# Substitutions in a nanobody against NrdH-redoxin

Target, NrdH-redoxin from the Nitrospinae/Tectomicrobia group: MPPTLVLYTRRECRLCEEAKAQLRAQFPRLPVEEVDVDADPALAARHGVEVPVAFLGGVKAFKYRLDPARLRRLLAGG

Starting nanobody: QVQLVESGGGLVQPGRSLRLSCAASGYTVRYYEMAWYRQAPGKQRELVASIYPRGRTEYADSVKGRFTISRDNGKNTVYLQMNSLKPEDTAVYYCNVHPDSYWGQGTQVTVSS

Folding the sequences together gives this model.
């Protein structure tokens, strides 16, 4: 399973900025594709109160705050 | 609610090509990881290819160089171009939207001489 993280974020989101900074610091080799939920009204309606949220291979890796132990387990299983 | 409708499967001889389509509704495909999986009789469903929101693609080793995943955002449709087909590619092929676990009926691909 290829290890690219999809991270849903929003502008003006302190938790989103914290999660991105922690991902850069703790997982510097992990590719992350960030999706701004405000790019589409339907996407914003679906995820707007649940950002940041990240998925690896369709599995939720974390919501709101990075969970490094879980993300490491998901990466090791793939 | 999400609907994913696979089509384009069939019976073909080894070495031939097929193009599978996945018409999606309920999600705008450009914002999600879209994937093709396949399941042969008696085997677990396996990931074949993924396309990510920014267009990055990834493939299973068994299909690299032969299969190409792509999408048309205007038609909200994902494709799998399968070239140089082998009997080992025989399976039901499913598309899937990550992060959800929606599965359609799939489309049968049979490669036989």
């Amino acid at each position: 399973m290829p290890p690219t993280l999809v991270l849903y974020t929003r502008r003006e989101c302190r938790l989103c900025e914290e999660a991105k900074a922690q991902l850069r610091a703790q997982f510097p080799r992990l590719p992350v594709e960030e999706v701004d939920v405000d790019a589409d009204p339907a996407l914003a309606a679906r995820h707007g109160v649940e950002v940041p949220v990240a998925f690896l291979g369709g599995v939720k890796a974390f919501k709101y705050r990075l969970d490094p132990a879980r993300l490491r387990r998901l990466l090791a299983g793939g | 609610q999400v609907q994913l409708v696979e089509s384009g499967g069939g019976l073909v001889q080894p070495g031939r090509s097929l193009r599978l389509s996945c018409a999606a509704s309920g999600y705008t495909v450009r914002y999600y990881e879209m994937a093709w999986y396949r399941q042969a009789p008696g085997k677990q469903r396996e990931l074949v290819a993924s396309i990510y929101p920014r267009g990055r693609t990834e493939y299973a080793d068994s299909v690299k160089g032969r299969f190409t995943i792509s999408r048309d955002n205007g038609k909200n449709t994902v494709y799998l171009q399968m070239n140089s087909l082998k009997p080992e590619d025989t399976a039901v092929y499913y598309c899937n939207v990550h992060p959800d676990s929606y599965w359609g009926q799939g489309t049968q691909v049979t490669v036989s001489s």

The site spans the target's strands (including Val6, Tyr8, Glu33, Val35 and Phe55), a helical patch (Ala39, Leu43, Arg46), the N-terminus and loop residues such as Gly57 and Gly58. Numbering is sequential along each chain and follows no antibody scheme.

All structures, and all verdicts on binding, are computed rather than measured. Each candidate is built on and compared with the baseline, the best design so far.

## p.Pro53Val

Q: What happens when valine replaces the binder's Pro53 in CDR2?

A: Predicted affinity falls sharply. Pro53 rests against target Val6 and Val35, whereas the valine candidate cannot be placed reliably. Valine is also nonpolar, so proline's shape or its restraint of the loop probably matters.

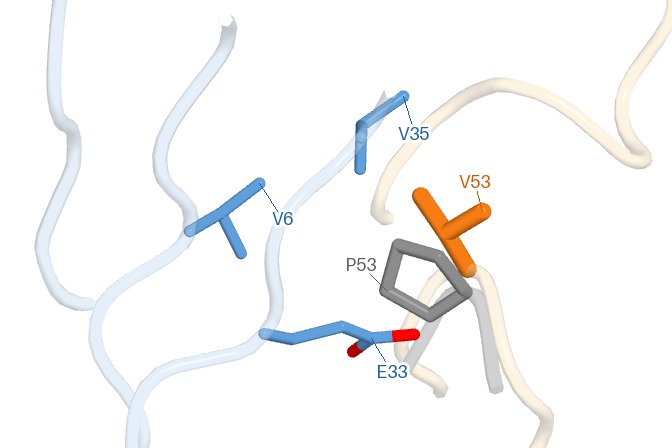
Close-up of p.Pro53Val, with the old side chain gray, the new one orange, and target Val6, Glu33 and Val35 blue. In every panel, a dashed line is a polar contact in that particular model; the description keeps to bonds found in a majority of the models.

## p.Tyr31Val

Q: How does valine fare in place of Tyr31 in CDR1?

A: It ranks far lower. Tyrosine lies across target Val35, Ala39, Asp40 and Leu43, and its backbone hydrogen-bonds to target Tyr8. No dependable complex emerges with valine, which is probably too short to span this patch.

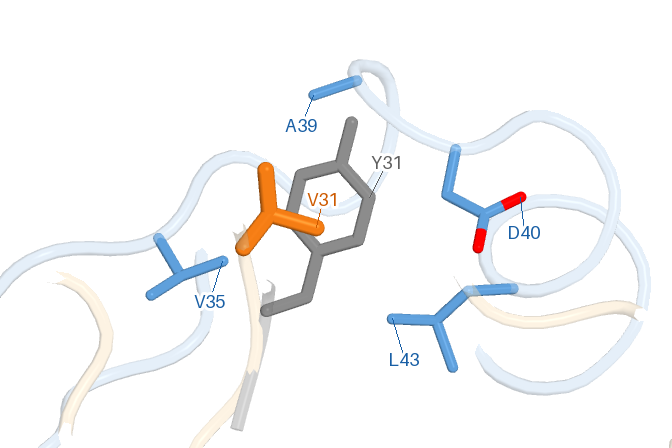
The p.Tyr31Val substitution beside target Val35, Ala39, Asp40 and Leu43.

## p.Glu58Ala

Q: What follows from shortening Glu58 in CDR2 to alanine?

A: Predicted affinity rises, and Ala58 enters the baseline. A hydrogen bond to target Thr4 gives way to contact with target Pro2. Removing a charge beside these largely nonpolar N-terminal residues may be worth more than that bond.

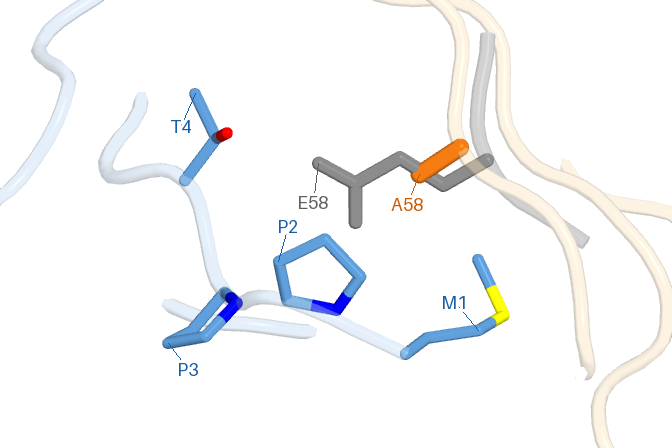
The p.Glu58Ala substitution near target Met1, Pro2, Pro3 and Thr4.

## p.Arg54Thr

Q: What does threonine do in place of Arg54 in CDR2?

A: The ranking is about the same, so Arg54 stays. Threonine keeps the backbone hydrogen bond to target Glu33 and adds one from its side chain. Arginine's contacts with target Glu34 disappear, and the gains and losses may cancel.

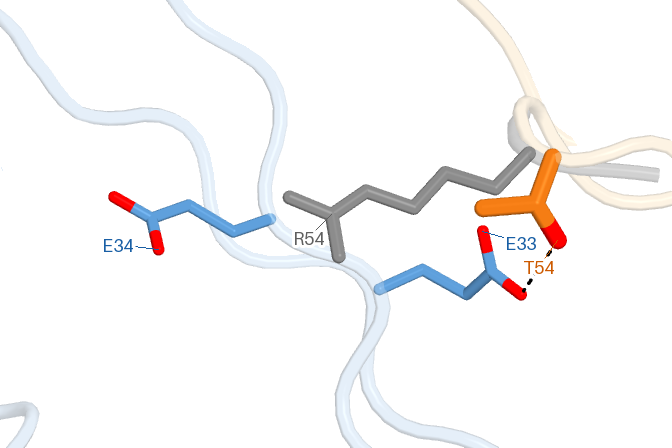
The p.Arg54Thr substitution with target Glu33 and Glu34.

## p.Glu33Gln and p.Pro99Gly

Q: What if the binder takes glutamine at 33 in CDR1 and glycine at 99 in CDR3?

A: The pair is computed to be unfavorable. Binder residue 33 only grazes target Val6, Gly57 and Gly58 in either form. Pro99 sits against target Phe55 and Gly58, while glycine merely brushes Gly58. That loss is a plausible cause, but this candidate cannot separate the two substitutions.

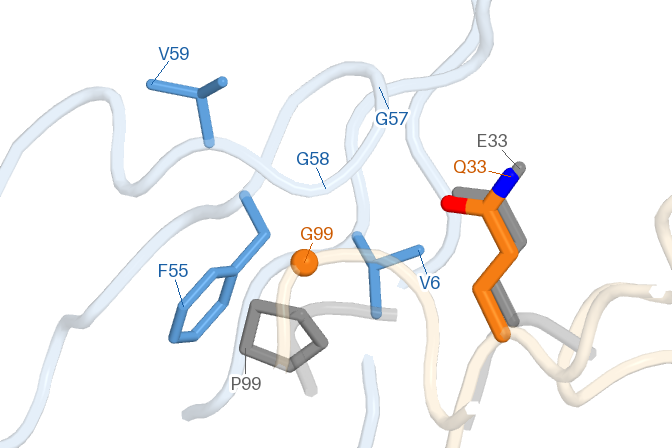
The p.Glu33Gln and p.Pro99Gly substitutions with target Val6, Phe55, Gly57, Gly58 and Val59.

## p.Pro53His

Q: How does histidine compare with the binder's Pro53?

A: It ranks far lower. In the baseline, proline nestles among target Val6, Glu33 and Val35. With histidine the binding arrangement is uncertain, perhaps because the larger, polar ring reproduces neither proline's fit nor its backbone constraint.

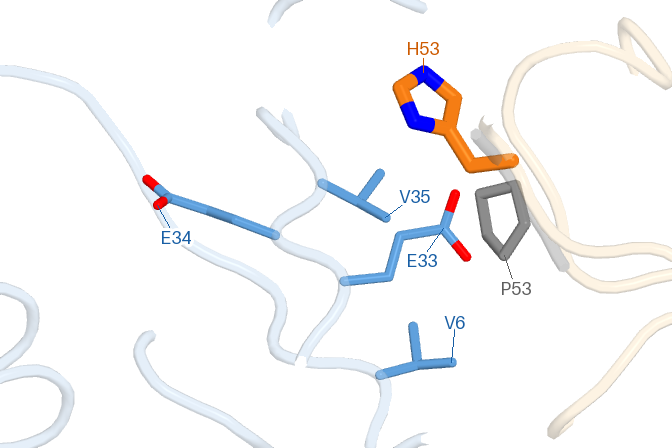
The p.Pro53His substitution near target Val6, Glu33, Glu34 and Val35.

## p.Tyr59Val

Q: What is the effect of exchanging Tyr59 in CDR2 for valine?

A: Predicted affinity is essentially unchanged, and the baseline keeps tyrosine. Both residues only skim target Met1, suggesting a peripheral position. Binder Arg54 loses its contacts with target Glu34 at no evident cost.

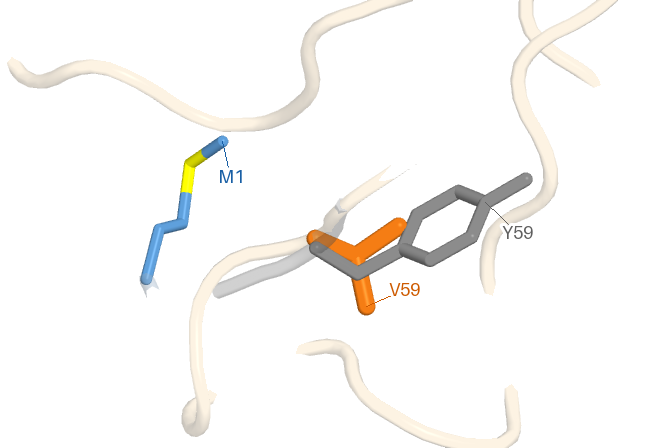
The p.Tyr59Val substitution beside target Met1.

## p.Tyr31Val and p.Tyr32Thr

Q: What if the adjacent CDR1 tyrosines become valine and threonine?

A: The combination is computed to be highly unfavorable. It removes both Tyr31's broad contact and that of Tyr32 with target Tyr8, Leu43 and Arg46, leaving no trustworthy placement. Since p.Tyr31Val alone is similarly damaging, threonine's share is unknown.

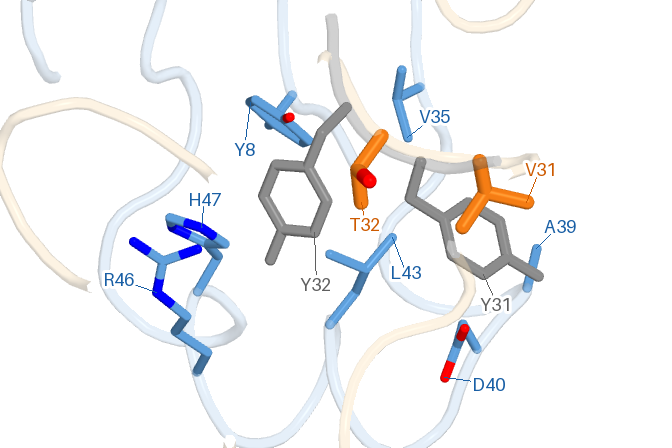
The p.Tyr31Val and p.Tyr32Thr substitutions with target residues including Tyr8, Val35, Leu43 and Arg46.

## p.Pro53Tyr

Q: How does tyrosine fare at binder position 53?

A: Predicted affinity falls steeply. Proline's fit against target Val6, Glu33 and Val35 again gives way to an unreliable complex. Small, polar and aromatic replacements share this result, which points to proline's particular geometry.

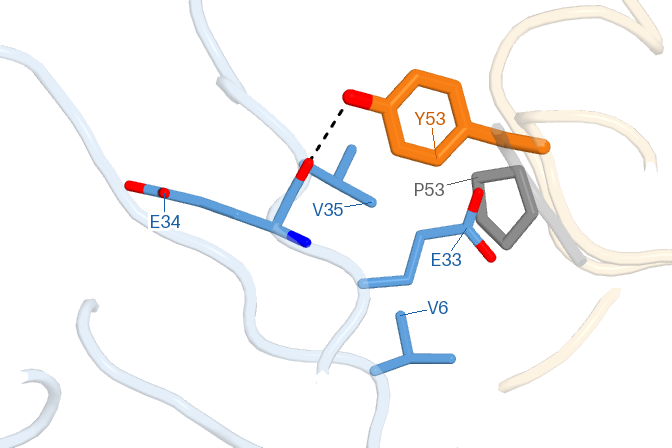
The p.Pro53Tyr substitution near target Val6, Glu33, Glu34 and Val35.

## p.Ala58Asp

Q: What happens when the binder's Ala58 becomes aspartate?

A: The modelled interaction gets weaker. The residue's contact shifts from target Pro2 to Met1, and binder Arg54 no longer rests against target Glu34. Both acidic residues rank below alanine here, suggesting that negative charge suits this spot poorly.

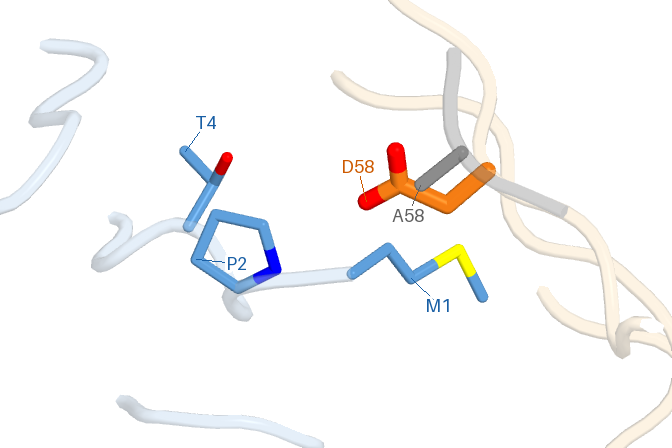
The p.Ala58Asp substitution with target Met1, Pro2 and Thr4.

## p.Pro99Asn

Q: How does asparagine compare with Pro99 in CDR3?

A: It ranks lower. Asparagine still meets target Phe55 and gains a hydrogen bond to target Tyr8, but gives up close contact with target Gly58. The new bond apparently does not make up for proline's rigid, nonpolar ring.

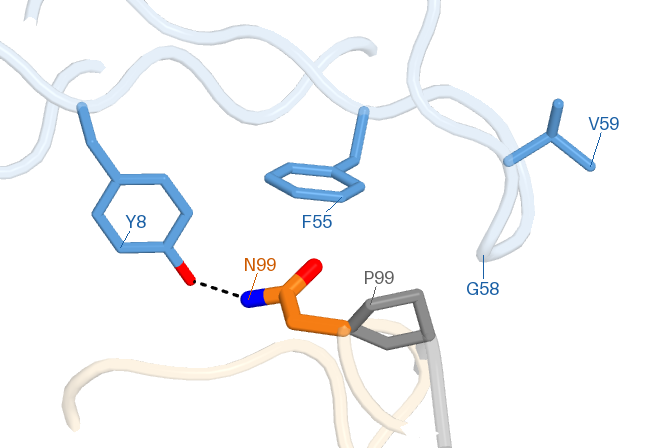
The p.Pro99Asn substitution beside target Tyr8, Phe55, Gly58 and Val59.

## p.Tyr32Met

Q: What does methionine do in place of Tyr32 in CDR1?

A: The modelled interaction gets much weaker. Tyrosine reaches target Tyr8, Leu43 and Arg46, whereas methionine retains only Leu43. Contacts elsewhere also go, although binder Thr28 gains a hydrogen bond to target Asp40. A flat ring probably bridges this patch better than a flexible chain.

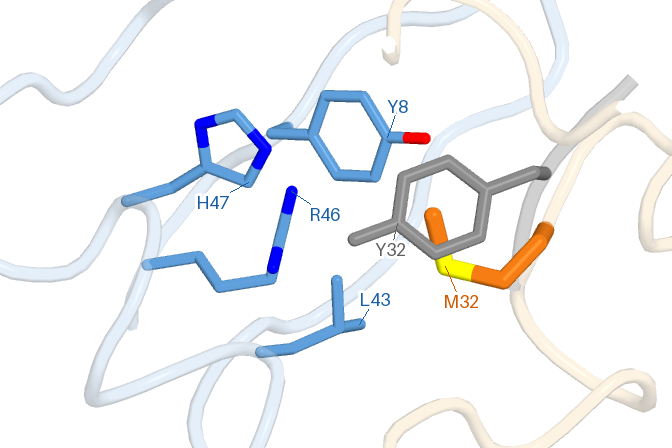
The p.Tyr32Met substitution with target Tyr8, Leu43, Arg46 and His47.

## p.His98Leu

Q: What if leucine replaces His98 in CDR3?

A: The candidate ranks higher, so Leu98 joins Ala58 in the baseline. Histidine lies against target Gly57 and Gly58, which leucine touches only lightly, and binder Arg54 loses its contacts with target Glu34. The contacts do not explain the gain.

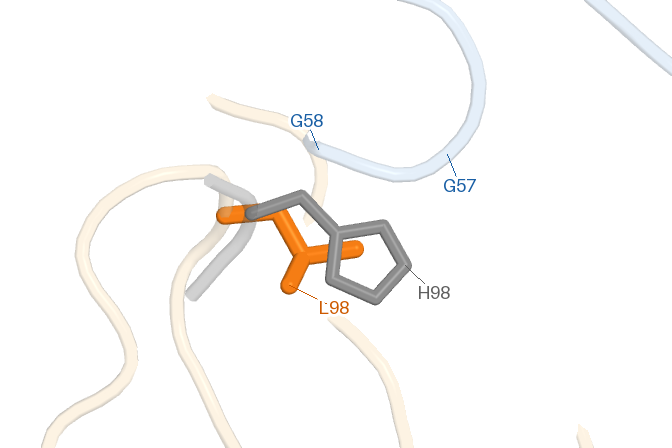
The p.His98Leu substitution near target Gly57 and Gly58.

## p.Pro99Gly

Q: How does glycine at binder position 99 fare as a single substitution?

A: Predicted affinity falls a long way. Glycine forms a backbone-to-backbone hydrogen bond with target Gly58 but loses proline's contact with target Phe55. Among other shifts, binder Tyr27 loses its hydrogen bond to target Arg46. Less nonpolar contact and a looser loop are likely causes.

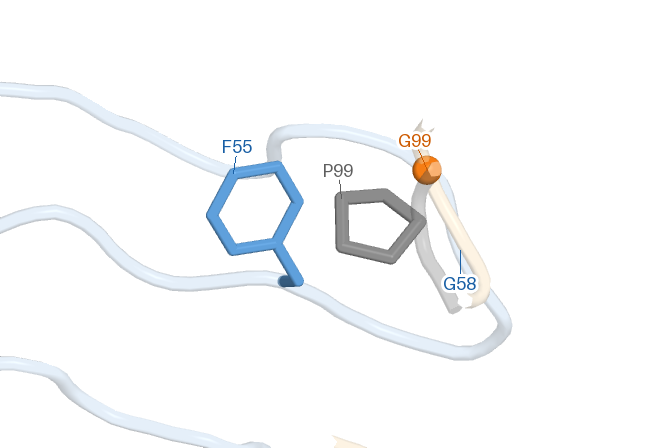
The p.Pro99Gly substitution beside target Phe55 and Gly58.

## p.Glu33Gln and p.Tyr52Phe

Q: What comes of pairing glutamine at binder position 33 with phenylalanine at 52 in CDR2?

A: The pair is computed to be favorable, and both enter the baseline. Phenylalanine keeps tyrosine's contacts with target Thr4, Val6 and Glu33. The binder's own residue 33 remains in marginal contact, while its Ala58 now meets target Met1. Shedding a charge and a hydroxyl near target Val6 may ease burial, but neither substitution can be credited alone.

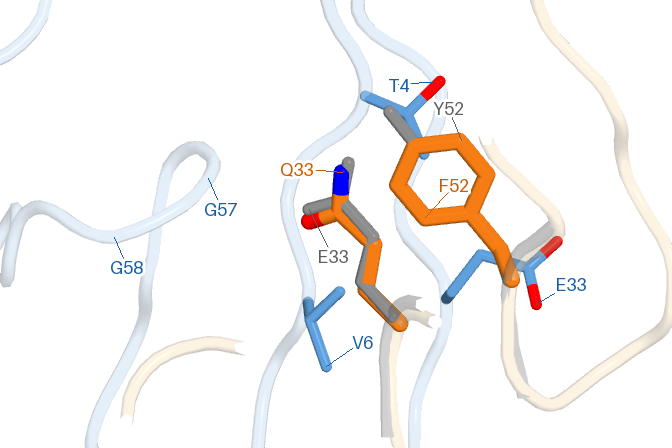
The p.Glu33Gln and p.Tyr52Phe substitutions with target Thr4, Val6, Glu33, Gly57 and Gly58.

## p.Phe52Glu

Q: What happens when the binder's Phe52 becomes glutamate?

A: The candidate ranks far lower. The ring's contacts with target Thr4, Val6 and Glu33 shrink to a faint touch on Thr4, and the nanobody sits differently. Lost nonpolar surface and repulsion from target Glu33 may both contribute.

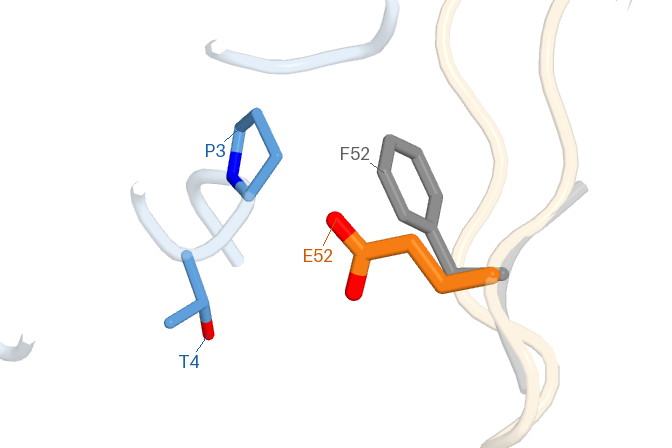
The p.Phe52Glu substitution near target Pro3 and Thr4, with the old binder overlaid on the new pose.

## The final design

The best design carries p.Glu33Gln, p.Tyr52Phe, p.Glu58Ala and p.His98Leu. It ranks far higher than the start, and its interface is predicted with confidence.

Final nanobody: QVQLVESGGGLVQPGRSLRLSCAASGYTVRYYQMAWYRQAPGKQRELVASIFPRGRTAYADSVKGRFTISRDNGKNTVYLQMNSLKPEDTAVYYCNVLPDSYWGQGTQVTVSS

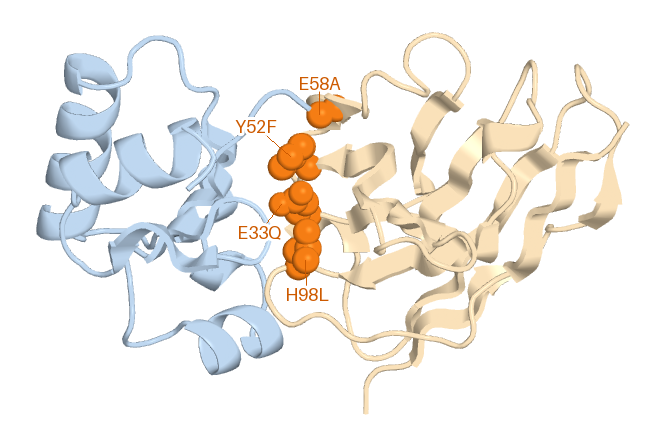
The whole final complex, with the target pale blue, the binder pale orange and side chains that differ from the start as orange spheres.

## What this target wants

The predictions favor a binder built around aromatic rings and prolines. Tyr31 and Tyr32 cover the region around target Tyr8 and Leu43, and an aromatic residue at 52 covers target Thr4, Val6 and Glu33. Pro53 fits against target Val6 and Val35, and Pro99 against target Phe55 and Gly58.

Around this core, the predictions prefer less polar binder residues: alanine at 58, leucine at 98, and Gln33 together with Phe52. Binder positions 54 and 59 tolerate threonine and valine, respectively.

They argue against replacing either proline, removing the rings at 31 or 32, and putting acidic side chains at 52 or 58. An extra hydrogen bond does not by itself mean higher predicted affinity.